User: An exposed strand edge offers backbone hydrogen bonds, but water satisfies those too. How does a binder hold such an edge and the oily helix surfaces beside it? The target is an RloB family protein from Bacteroidaceae, and the design is a 66-residue minibinder.

Target: MNSANRLALVQKAINIKEQERQRGRTYNQNWVVFDKDDFPENDFNSAILSARQNGFEVAYSNQAFEFWFLLHFNLYQGALHRSRYEKMLSTLLGFAYTKKSGVSSKMFNALFLKQEQAINHAKTIMKQFDGNNPAQQESSTTVYRLVEELNNFL

Starting binder: MPEIEMFLGDGDGDEEEELDENEQVIEDENGNRIFILRLQPPSDDDDESEEERKAKTKNILYDAMR

A model of the two together, with the target as the first chain:
């Protein structure tokens, strides 16, 4: 049973950050990135809360990170099951995408050209939720916040 | 394929990871993972090229999905 998988992995990240701090290594921002997938709602929500309470920003995706890629092409409001993401993305790209093969340079350049609209789509979706209970925010992603930080890098 | 054998990671020694020290994957025995990304503003390394900035963006889009 995976009732505490997200939280357990976040706790390991917190321990690593604390050990780095004790050795004098600190960073302006620390991010954890993870998906909801099929993990329990309390596990997902608790992991987000614990990370934030311990100095991490969280880039989460409900249900999976590929939803961020899909938002580069269209606004997808409402629940969209993650089992559909790879096929939908391959169709939109015009070539096969799999999670294991990752993002080719051609795919990255295509997505980068659409990055601004992906950010706007993600923000539009997040506005329809009250910000509480991320596990119930299907489908959504906060990855755009991390992308904004990388683009500003201030 | 977890590369977190030095869970306590102090920056040297066994860190022959393919990722630099700002990016880390934590994985359990079932292959479930989370991704850690550490951001440092350009300071002493402010001569970073646009290729380096694009590489950071690519690492977010790519390595978080592994």
């Amino acid at each position: 049973m995976n009732s505490a998988n997200r939280l357990a992995l976040v706790q390991k990240a917190i321990n690593i950050k604390e050990q780095e701090r004790q050795r004098g290594r600190t960073y302006n921002q620390n991010w954890v990135v993870f998906d909801k997938d099929d993990f329990p709602e309390n596990d997902f929500n608790s992991a987000i809360l614990s990370a934030r309470q311990n100095g991490f920003e969280v880039a989460y995706s409900n249900q999976a990170f590929e939803f961020w890629f899909l938002l580069h092409f269209n606004l997808y409001q409402g629940a969209l099951h993650r089992s559909r993401y790879e096929k939908m993305l391959s169709t939109l790209l015009g070539f096969a995408y799999t999670k294991k093969s990752g993002v080719s340079s051609k795919m990255f350049n295509a997505l980068f050209l659409k990055q601004e609209q992906a950010i706007n789509h993600a923000k539009t979706i997040m506005k329809q939720f009250d910000g509480n209970n991320p596990a119930q925010q299907e489908s959504s992603t906060t990855v755009y916040r991390l992308v904004e930080e990388l683009n500003n890098f201030l | 394929m977890p590369e977190i054998e030095m869970f306590l990671g102090d920056g040297d020694g066994d860190e022959e990871e393919e990722l630099d020290e700002n990016e880390q994957v934590i994985e359990d025995e079932n292959g479930n993972r989370i991704f850690i990304l550490r951001l440092q503003p350009p300071s002493d390394d402010d001569d970073e090229s646009e290729e380096e900035r694009k590489a950071k963006t690519k690492n977010i889009l790519y390595d978080a999905m592994r």

Expert: In the starting model, the binder's second strand pairs with the target strand running through Trp31 and Val33, while its helix lies against target Phe65, Phe108 and Leu150. All structures and outcomes here are computed predictions, untested by experiment. Each mutant is compared with the baseline, the best design so far.

User: Does changing binder Leu37 to Pro compromise recognition of the target?

Expert: Yes, predicted recognition is severely compromised. Leu37, in the second strand, pairs its backbone with target Trp31 and rests against target Leu146. The mutant cannot be placed with confidence. Proline lacks an amide hydrogen and distorts strands, so it probably disrupts the pairing.

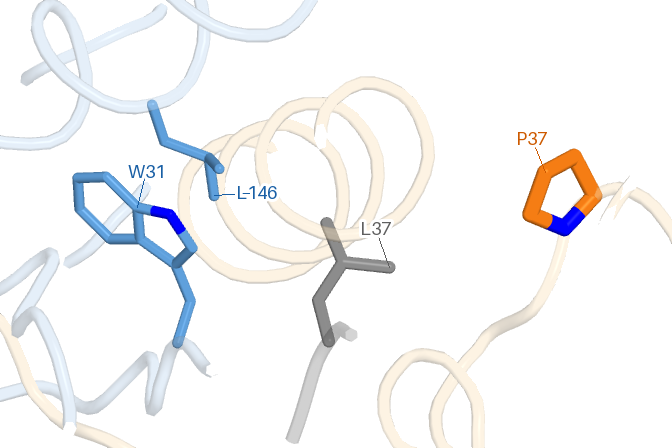
Leu37 to Pro overlaid on the earlier pose near target Trp31 and Leu146, with the old side chain gray, the new one orange and target residues blue. The close-ups each come from a single predicted structure, whose polar contacts are dashed; a bond that most other predictions lack is treated as absent in the text.

User: Does Ile34 to Trp with Leu39 to Met retain, exceed or fall short of the baseline's binding?

Expert: It falls far short in the prediction. Both sit in the second strand, Ile34 against target Leu9, Val10 and Phe34, and Leu39 against target Gln29, Trp31 and Phe153. No reliable pose emerges. Tryptophan may be too bulky, but the two changes cannot be separated.

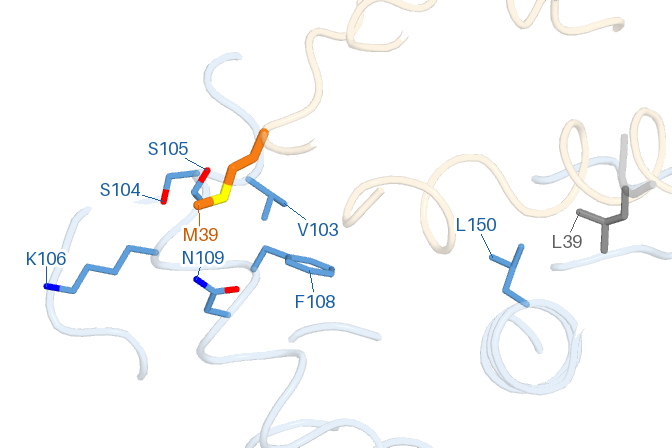
Leu39 to Met overlaid on the earlier pose, with target residues including Val103, Phe108 and Leu150.

User: Before I order Glu21 to Lys with Arg38 to Ala, does the pair hurt binding?

Expert: Yes, predicted binding suffers. Glu21, in a loop, forms a salt bridge with target Arg25. Arg38, in the second strand, forms one with target Glu20 and leans on target Tyr27. The mutant's placement is uncertain. Charge repulsion at 21 or lost bulk at 38 could be responsible.

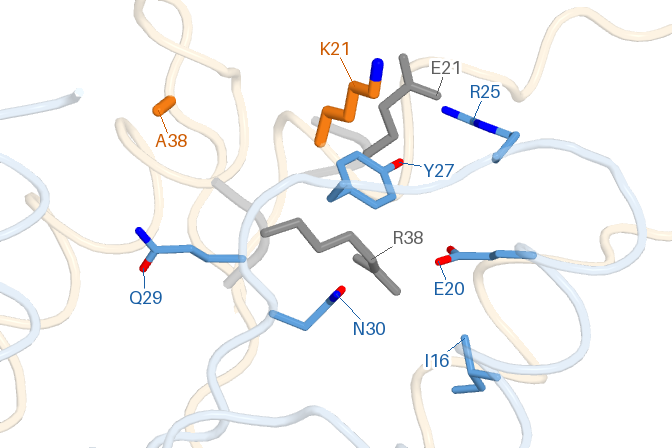
Arg38 to Ala and Glu21 to Lys overlaid on the earlier pose, near target Glu20, Arg25 and Tyr27.

User: If Arg38 became Phe and Lys54 became Ile, would binding suffer?

Expert: No, predicted binding improves greatly, and this mutant becomes the baseline. Phe38 gives up the salt bridge but nestles among target Ile16, Lys17, Tyr27, Asn30 and Phe56. In the helix, Lys54 only grazes target Phe108, whereas Ile54 meets target Leu150, Phe153 and Leu154. Both plausibly bury more nonpolar surface, though neither can be credited alone.

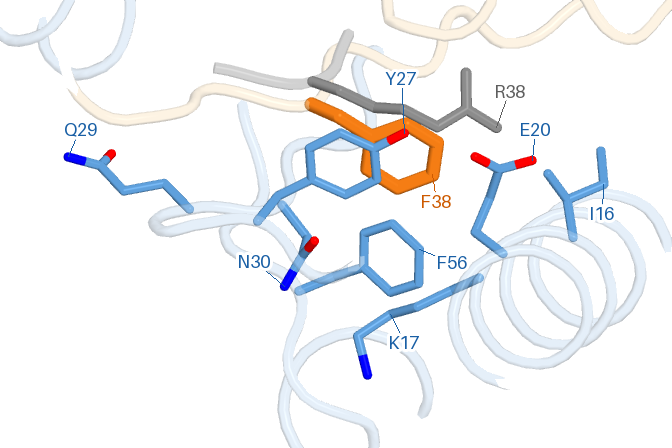
Arg38 to Phe among target Ile16, Lys17, Glu20, Tyr27, Asn30 and Phe56.

User: Any binding benefit from Phe35 to Arg?

Expert: None, it is a large predicted liability. Phe35, in the second strand, holds target Val33 through both backbone and side chain. The binder docks differently in the mutant, with Arg35 forming a salt bridge to target Glu20, touching target Tyr27 and pairing with target Gln29 and Trp31. The original nonpolar site probably disfavors a charge.

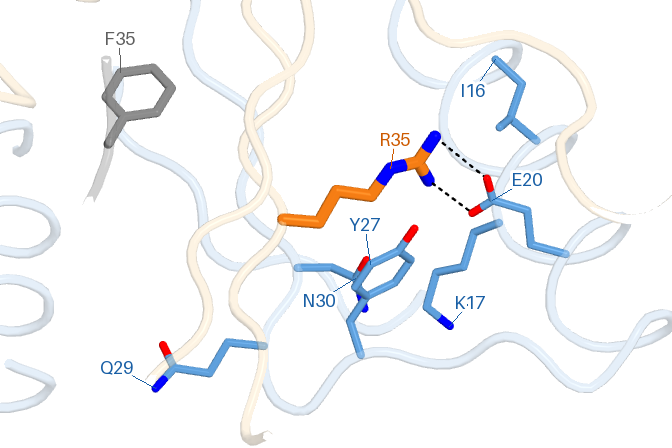
Phe35 to Arg, with the old binder overlaid on the new pose near target Glu20, Tyr27 and Gln29.

User: Tighter or looser binding after Ile36 to Ser?

Expert: Much looser, by prediction. Ile36 reaches from the second strand to target Ala13. Ser36 ends up in another pose, beside target Tyr27 and hydrogen-bonded to target Gln29, Asn30 and Trp31. Isoleucine's nonpolar bulk and preference for strands may help keep the pairing aligned.

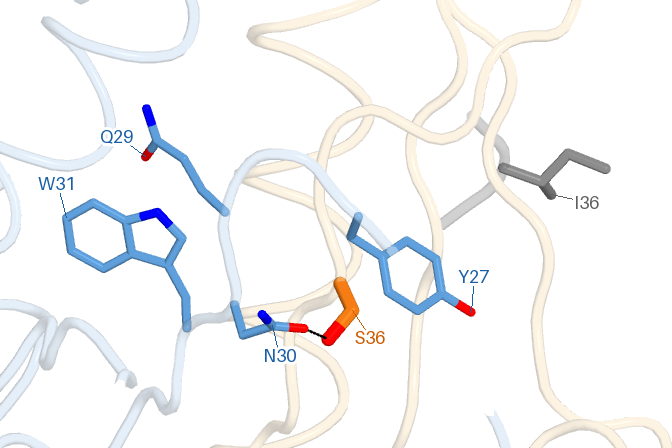
Ile36 to Ser, with the old binder overlaid on the new pose near target Tyr27, Gln29, Asn30 and Trp31.

User: Does Leu39 to Tyr compromise recognition?

Expert: No, predicted recognition improves, and the baseline now includes Tyr39. This strand position keeps its backbone bonds to target Asn28 and Gln29 and its contacts with target Gln29 and Leu150, while trading target Trp31 for Phe153. The larger ring may cover that surface better. Binder Ile36 also gains target Phe56, binder Glu50 reaches target Phe153, and binder Gln40 bonds to the backbone of target Asn28.

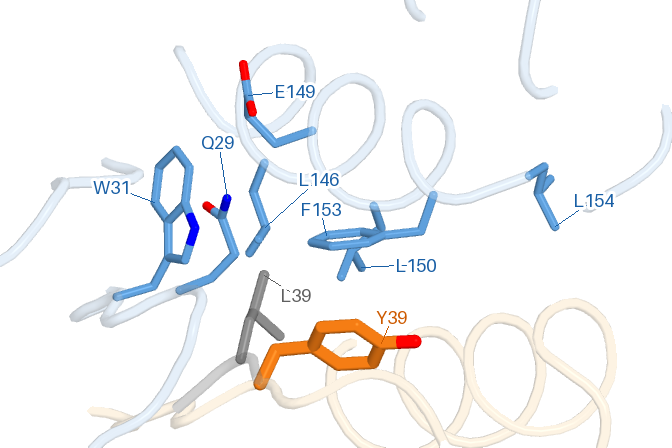
Leu39 to Tyr beside target Gln29, Trp31, Leu150 and Phe153.

User: Does Glu29 to Lys with Gln40 to Asn retain, exceed or fall short of the baseline's binding?

Expert: It is predicted to fall far short. Both are loop positions, and 29 makes no lasting target contact with either side chain. The binder adopts another pose, in which Asn40 lacks Gln40's contacts with target Tyr27 and Asn28. Either change could be responsible.

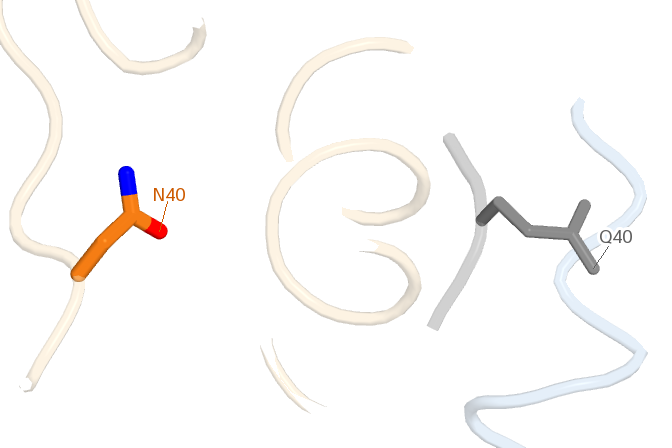
Gln40 to Asn, with the old binder overlaid on the new pose and no target residue close enough to draw.

User: Before I order Leu61 to Arg, does it hurt binding?

Expert: Yes, predicted binding suffers badly. Leu61 projects from the helix into a pocket of target Val33, Phe65 and Leu146. The mutant docks differently, leaving Arg61 without a stable contact. Burying a charge in that oily pocket is likely too costly.

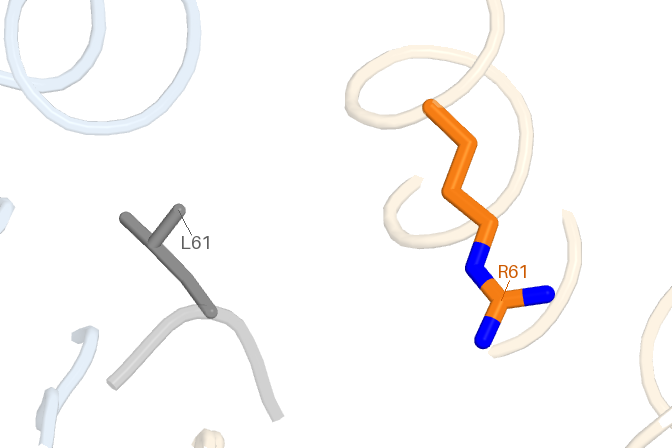
Leu61 to Arg, with the old binder overlaid on the new pose and no target residue within drawing range.

User: If Met6 became Arg, would binding suffer?

Expert: Yes, heavily, according to the prediction. Neither side chain at this loop position stays in touch with the target. Yet the pose shifts, and binder Arg33, Ile36 and Gln40 lose target Arg6, Phe56 and Tyr27, respectively. Local contacts do not explain why.

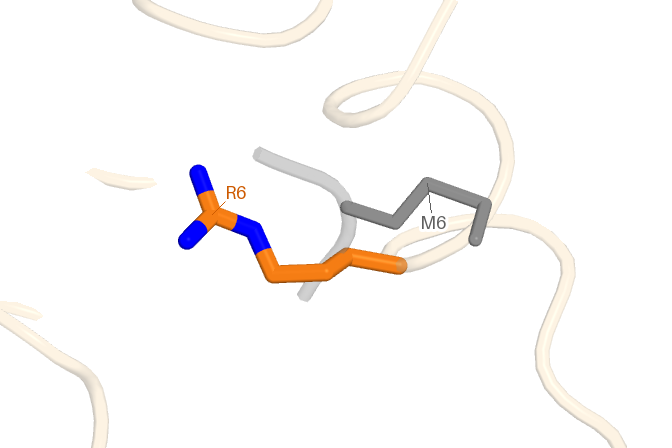
Met6 to Arg, with the old binder overlaid on the new pose and no target residue near enough to show.

User: Any binding benefit from Glu21 to Asp?

Expert: None, it is a predicted liability. In this baseline, Glu21 only brushes target Glu20, Arg25 and Tyr27 from its loop, and the shorter Asp21 loses even that. The pose shifts, adding some contacts but parting binder Ile36 from target Phe56 and binder Leu37 from target Leu146. Reach may matter here, though the evidence is thin.

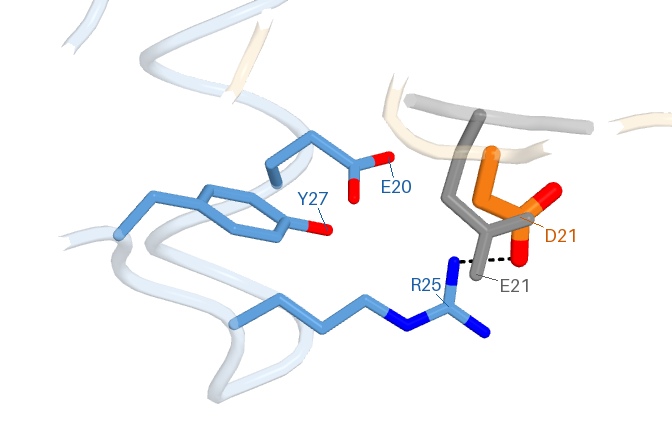
Glu21 to Asp near target Glu20, Arg25 and Tyr27.

User: Tighter or looser binding after Gln40 to Asn alone?

Expert: Looser, in the prediction. Asn40 still touches target Tyr27 and bonds to the backbone of target Asn28, but the binder shifts and loses target Phe56 and Leu146. The shorter side chain may pull it out of position. The earlier double mutant fares worse, suggesting that Glu29 to Lys adds its own cost.

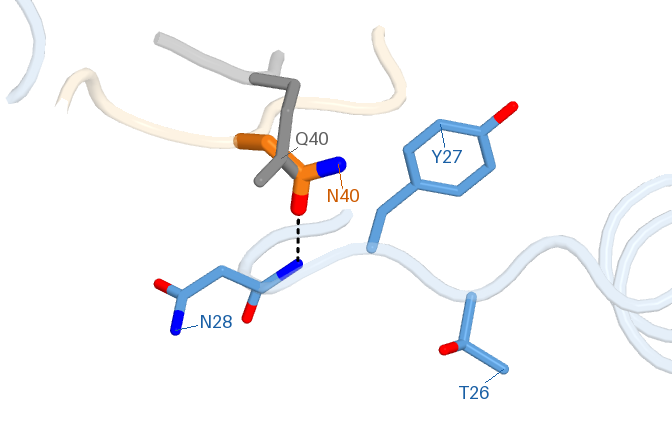
Gln40 to Asn beside target Thr26, Tyr27 and Asn28.

User: Does Leu37 to Val with Ile54 to Lys compromise recognition?

Expert: Yes, predicted recognition drops sharply. Val37 keeps the strand pairing with target Trp31 but no longer reaches target Leu146. In the shifted pose, Lys54 on the helix meets target Phe112 instead of Leu150, Phe153 and Leu154. Both changes give up nonpolar contacts, and their shares of the loss are unknown.

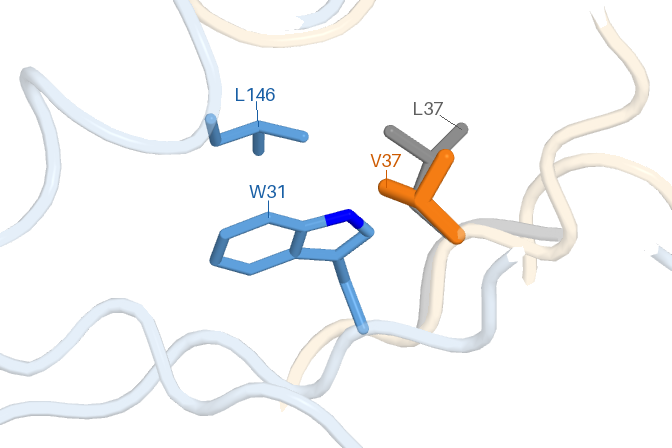
Leu37 to Val beside target Trp31 and Leu146.

User: Does Arg66 to Lys retain, exceed or fall short of the baseline's binding?

Expert: It falls short in the prediction. Arg66, at the binder's C-terminus, lies against target Tyr97 and Val103 and hydrogen-bonds to the backbone of target Thr98 and Lys100. Lys66 keeps none of this. Since the charge is unchanged, arginine's flat, hydrogen-bonding guanidinium group is probably what matters.

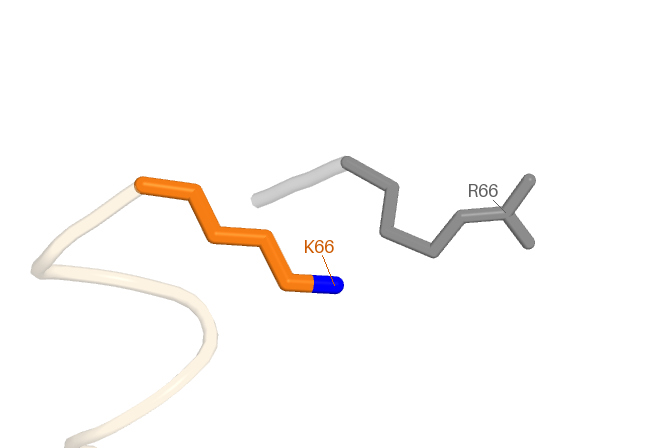
Arg66 to Lys, with the old binder overlaid on the new pose and no target residue close enough to draw.

User: Before I order Pro41 to Val, does it hurt binding?

Expert: Yes, predicted binding suffers greatly. Pro41 rests on target Phe153 in the loop after the second strand, and the mutant has no dependable pose. Valine is also nonpolar, so proline's ring shape or rigidity may be the missing feature.

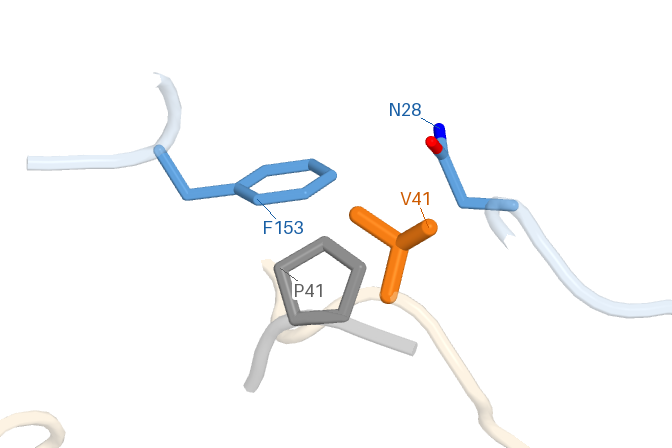
Pro41 to Val overlaid on the earlier pose, near target Asn28 and Phe153.

User: If Asn59 became Ser, would binding suffer?

Expert: Yes, binding is expected to weaken. Asn59, on the helix, touches target Phe108, while Ser59 seems too short to reach it. The binder shifts, gaining some contacts but losing target Tyr27, Phe56 and Leu146.

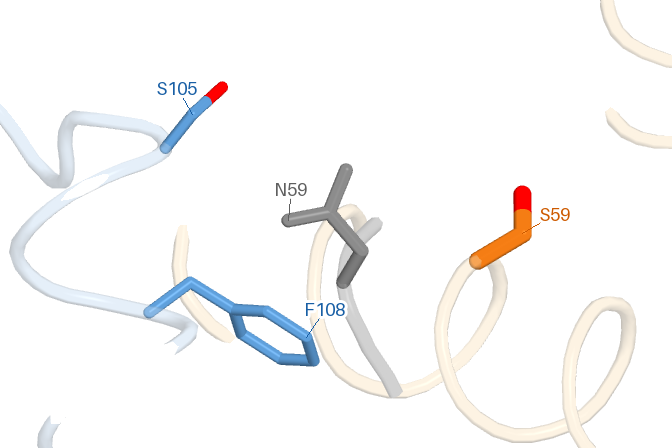
Asn59 to Ser near target Ser105 and Phe108.

User: Any binding benefit from Leu61 to Val?

Expert: None, the predicted cost is large. Val61 touches target Val147 instead of the pocket of target Val33, Phe65 and Leu146. Valine is shorter and less suited to helices. Together with the arginine mutant, this suggests the pocket needs both nonpolar character and leucine's reach.

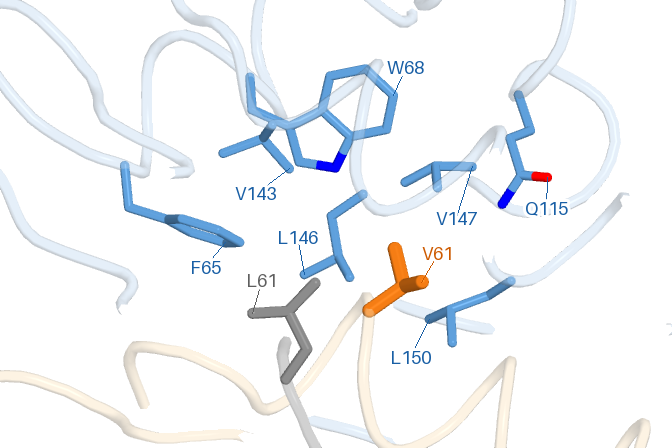
Leu61 to Val among target Phe65, Leu146, Val147 and Leu150.

User: Tighter or looser binding after Ile34 to Val?

Expert: Neither, really. Predicted binding is about the same, and the baseline keeps Ile34. Val34 holds on to target Leu9 and Phe34 and exchanges target Val10 for Val32. Both side chains are branched, nonpolar and comfortable in strands, which probably explains the tolerance.

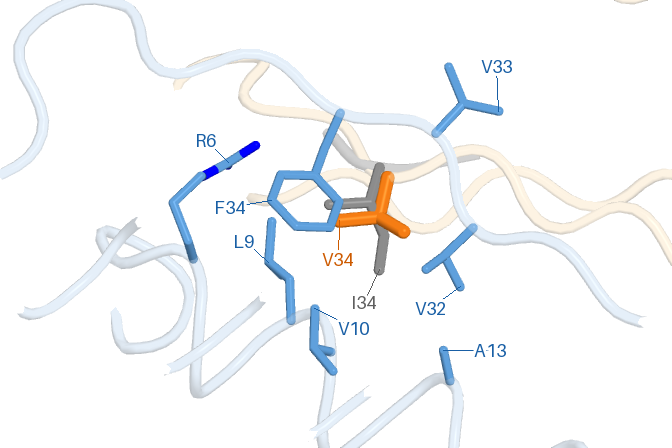
Ile34 to Val among target Leu9, Val10, Val32 and Phe34.

User: Does Glu21 to Asp with Leu61 to Arg compromise recognition?

Expert: Yes, predicted recognition is badly compromised. The binder docks differently, with Asp21 in the loop clear of the target and Arg61 on the helix out of the pocket, just skimming target Phe69. Each change is unfavorable alone, and Arg61 by itself brings a similarly large loss.

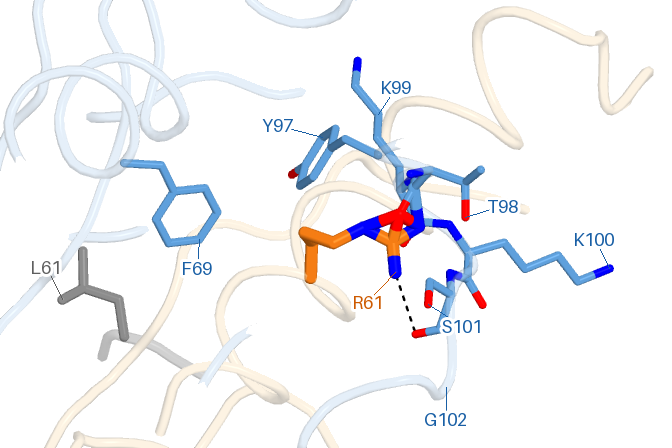
Leu61 to Arg, with the old binder overlaid on the new pose near target Phe69, Tyr97 and Lys99.

User: Which design is best overall?

Expert: The one carrying Arg38 to Phe, Leu39 to Tyr and Lys54 to Ile. It is predicted to bind far better than the start, with a confidently modelled interface.

Final binder: MPEIEMFLGDGDGDEEEELDENEQVIEDENGNRIFILFYQPPSDDDDESEEERIAKTKNILYDAMR

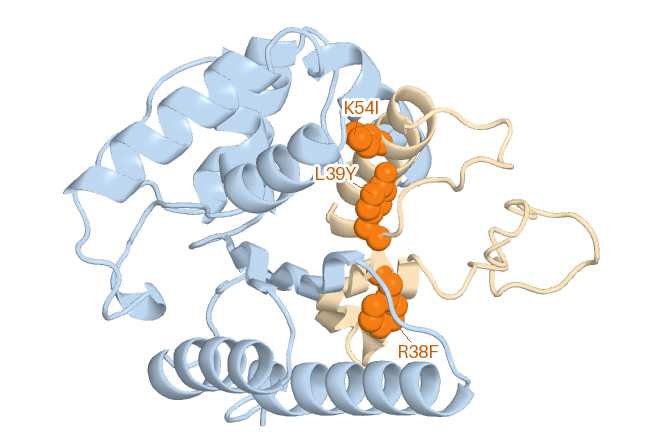
The final complex, with the target pale blue, the binder pale orange and side chains that differ from the start as orange spheres.

User: What does this target want from a binder?

Expert: The predictions favor a strand whose backbone pairs with target Asn28, Gln29, Trp31 and Val33, flanked by nonpolar side chains. On the binder, that means Ile or Val at 34, Phe35, Ile36, Leu37 and aromatic rings at 38 and 39, followed by Gln40 and Pro41.

On the binder's helix, they favor Leu61 in the pocket of target Val33, Phe65 and Leu146, and Asn59 beside target Phe108. Ile54 suits target Leu150, Phe153 and Leu154, although its benefit is only seen together with Phe38. Binder Tyr62 sits among target Phe65, Trp68 and Phe69 but is never varied, and binder Arg66 supplies hydrogen bonds to the target backbone.

They disfavor proline in the pairing strand, charges at binder positions 35 and 61, serine at 36, and shorter side chains at 21, 40, 59 and 61. Even binder Met6, which has no steady hold on the target, is best left alone.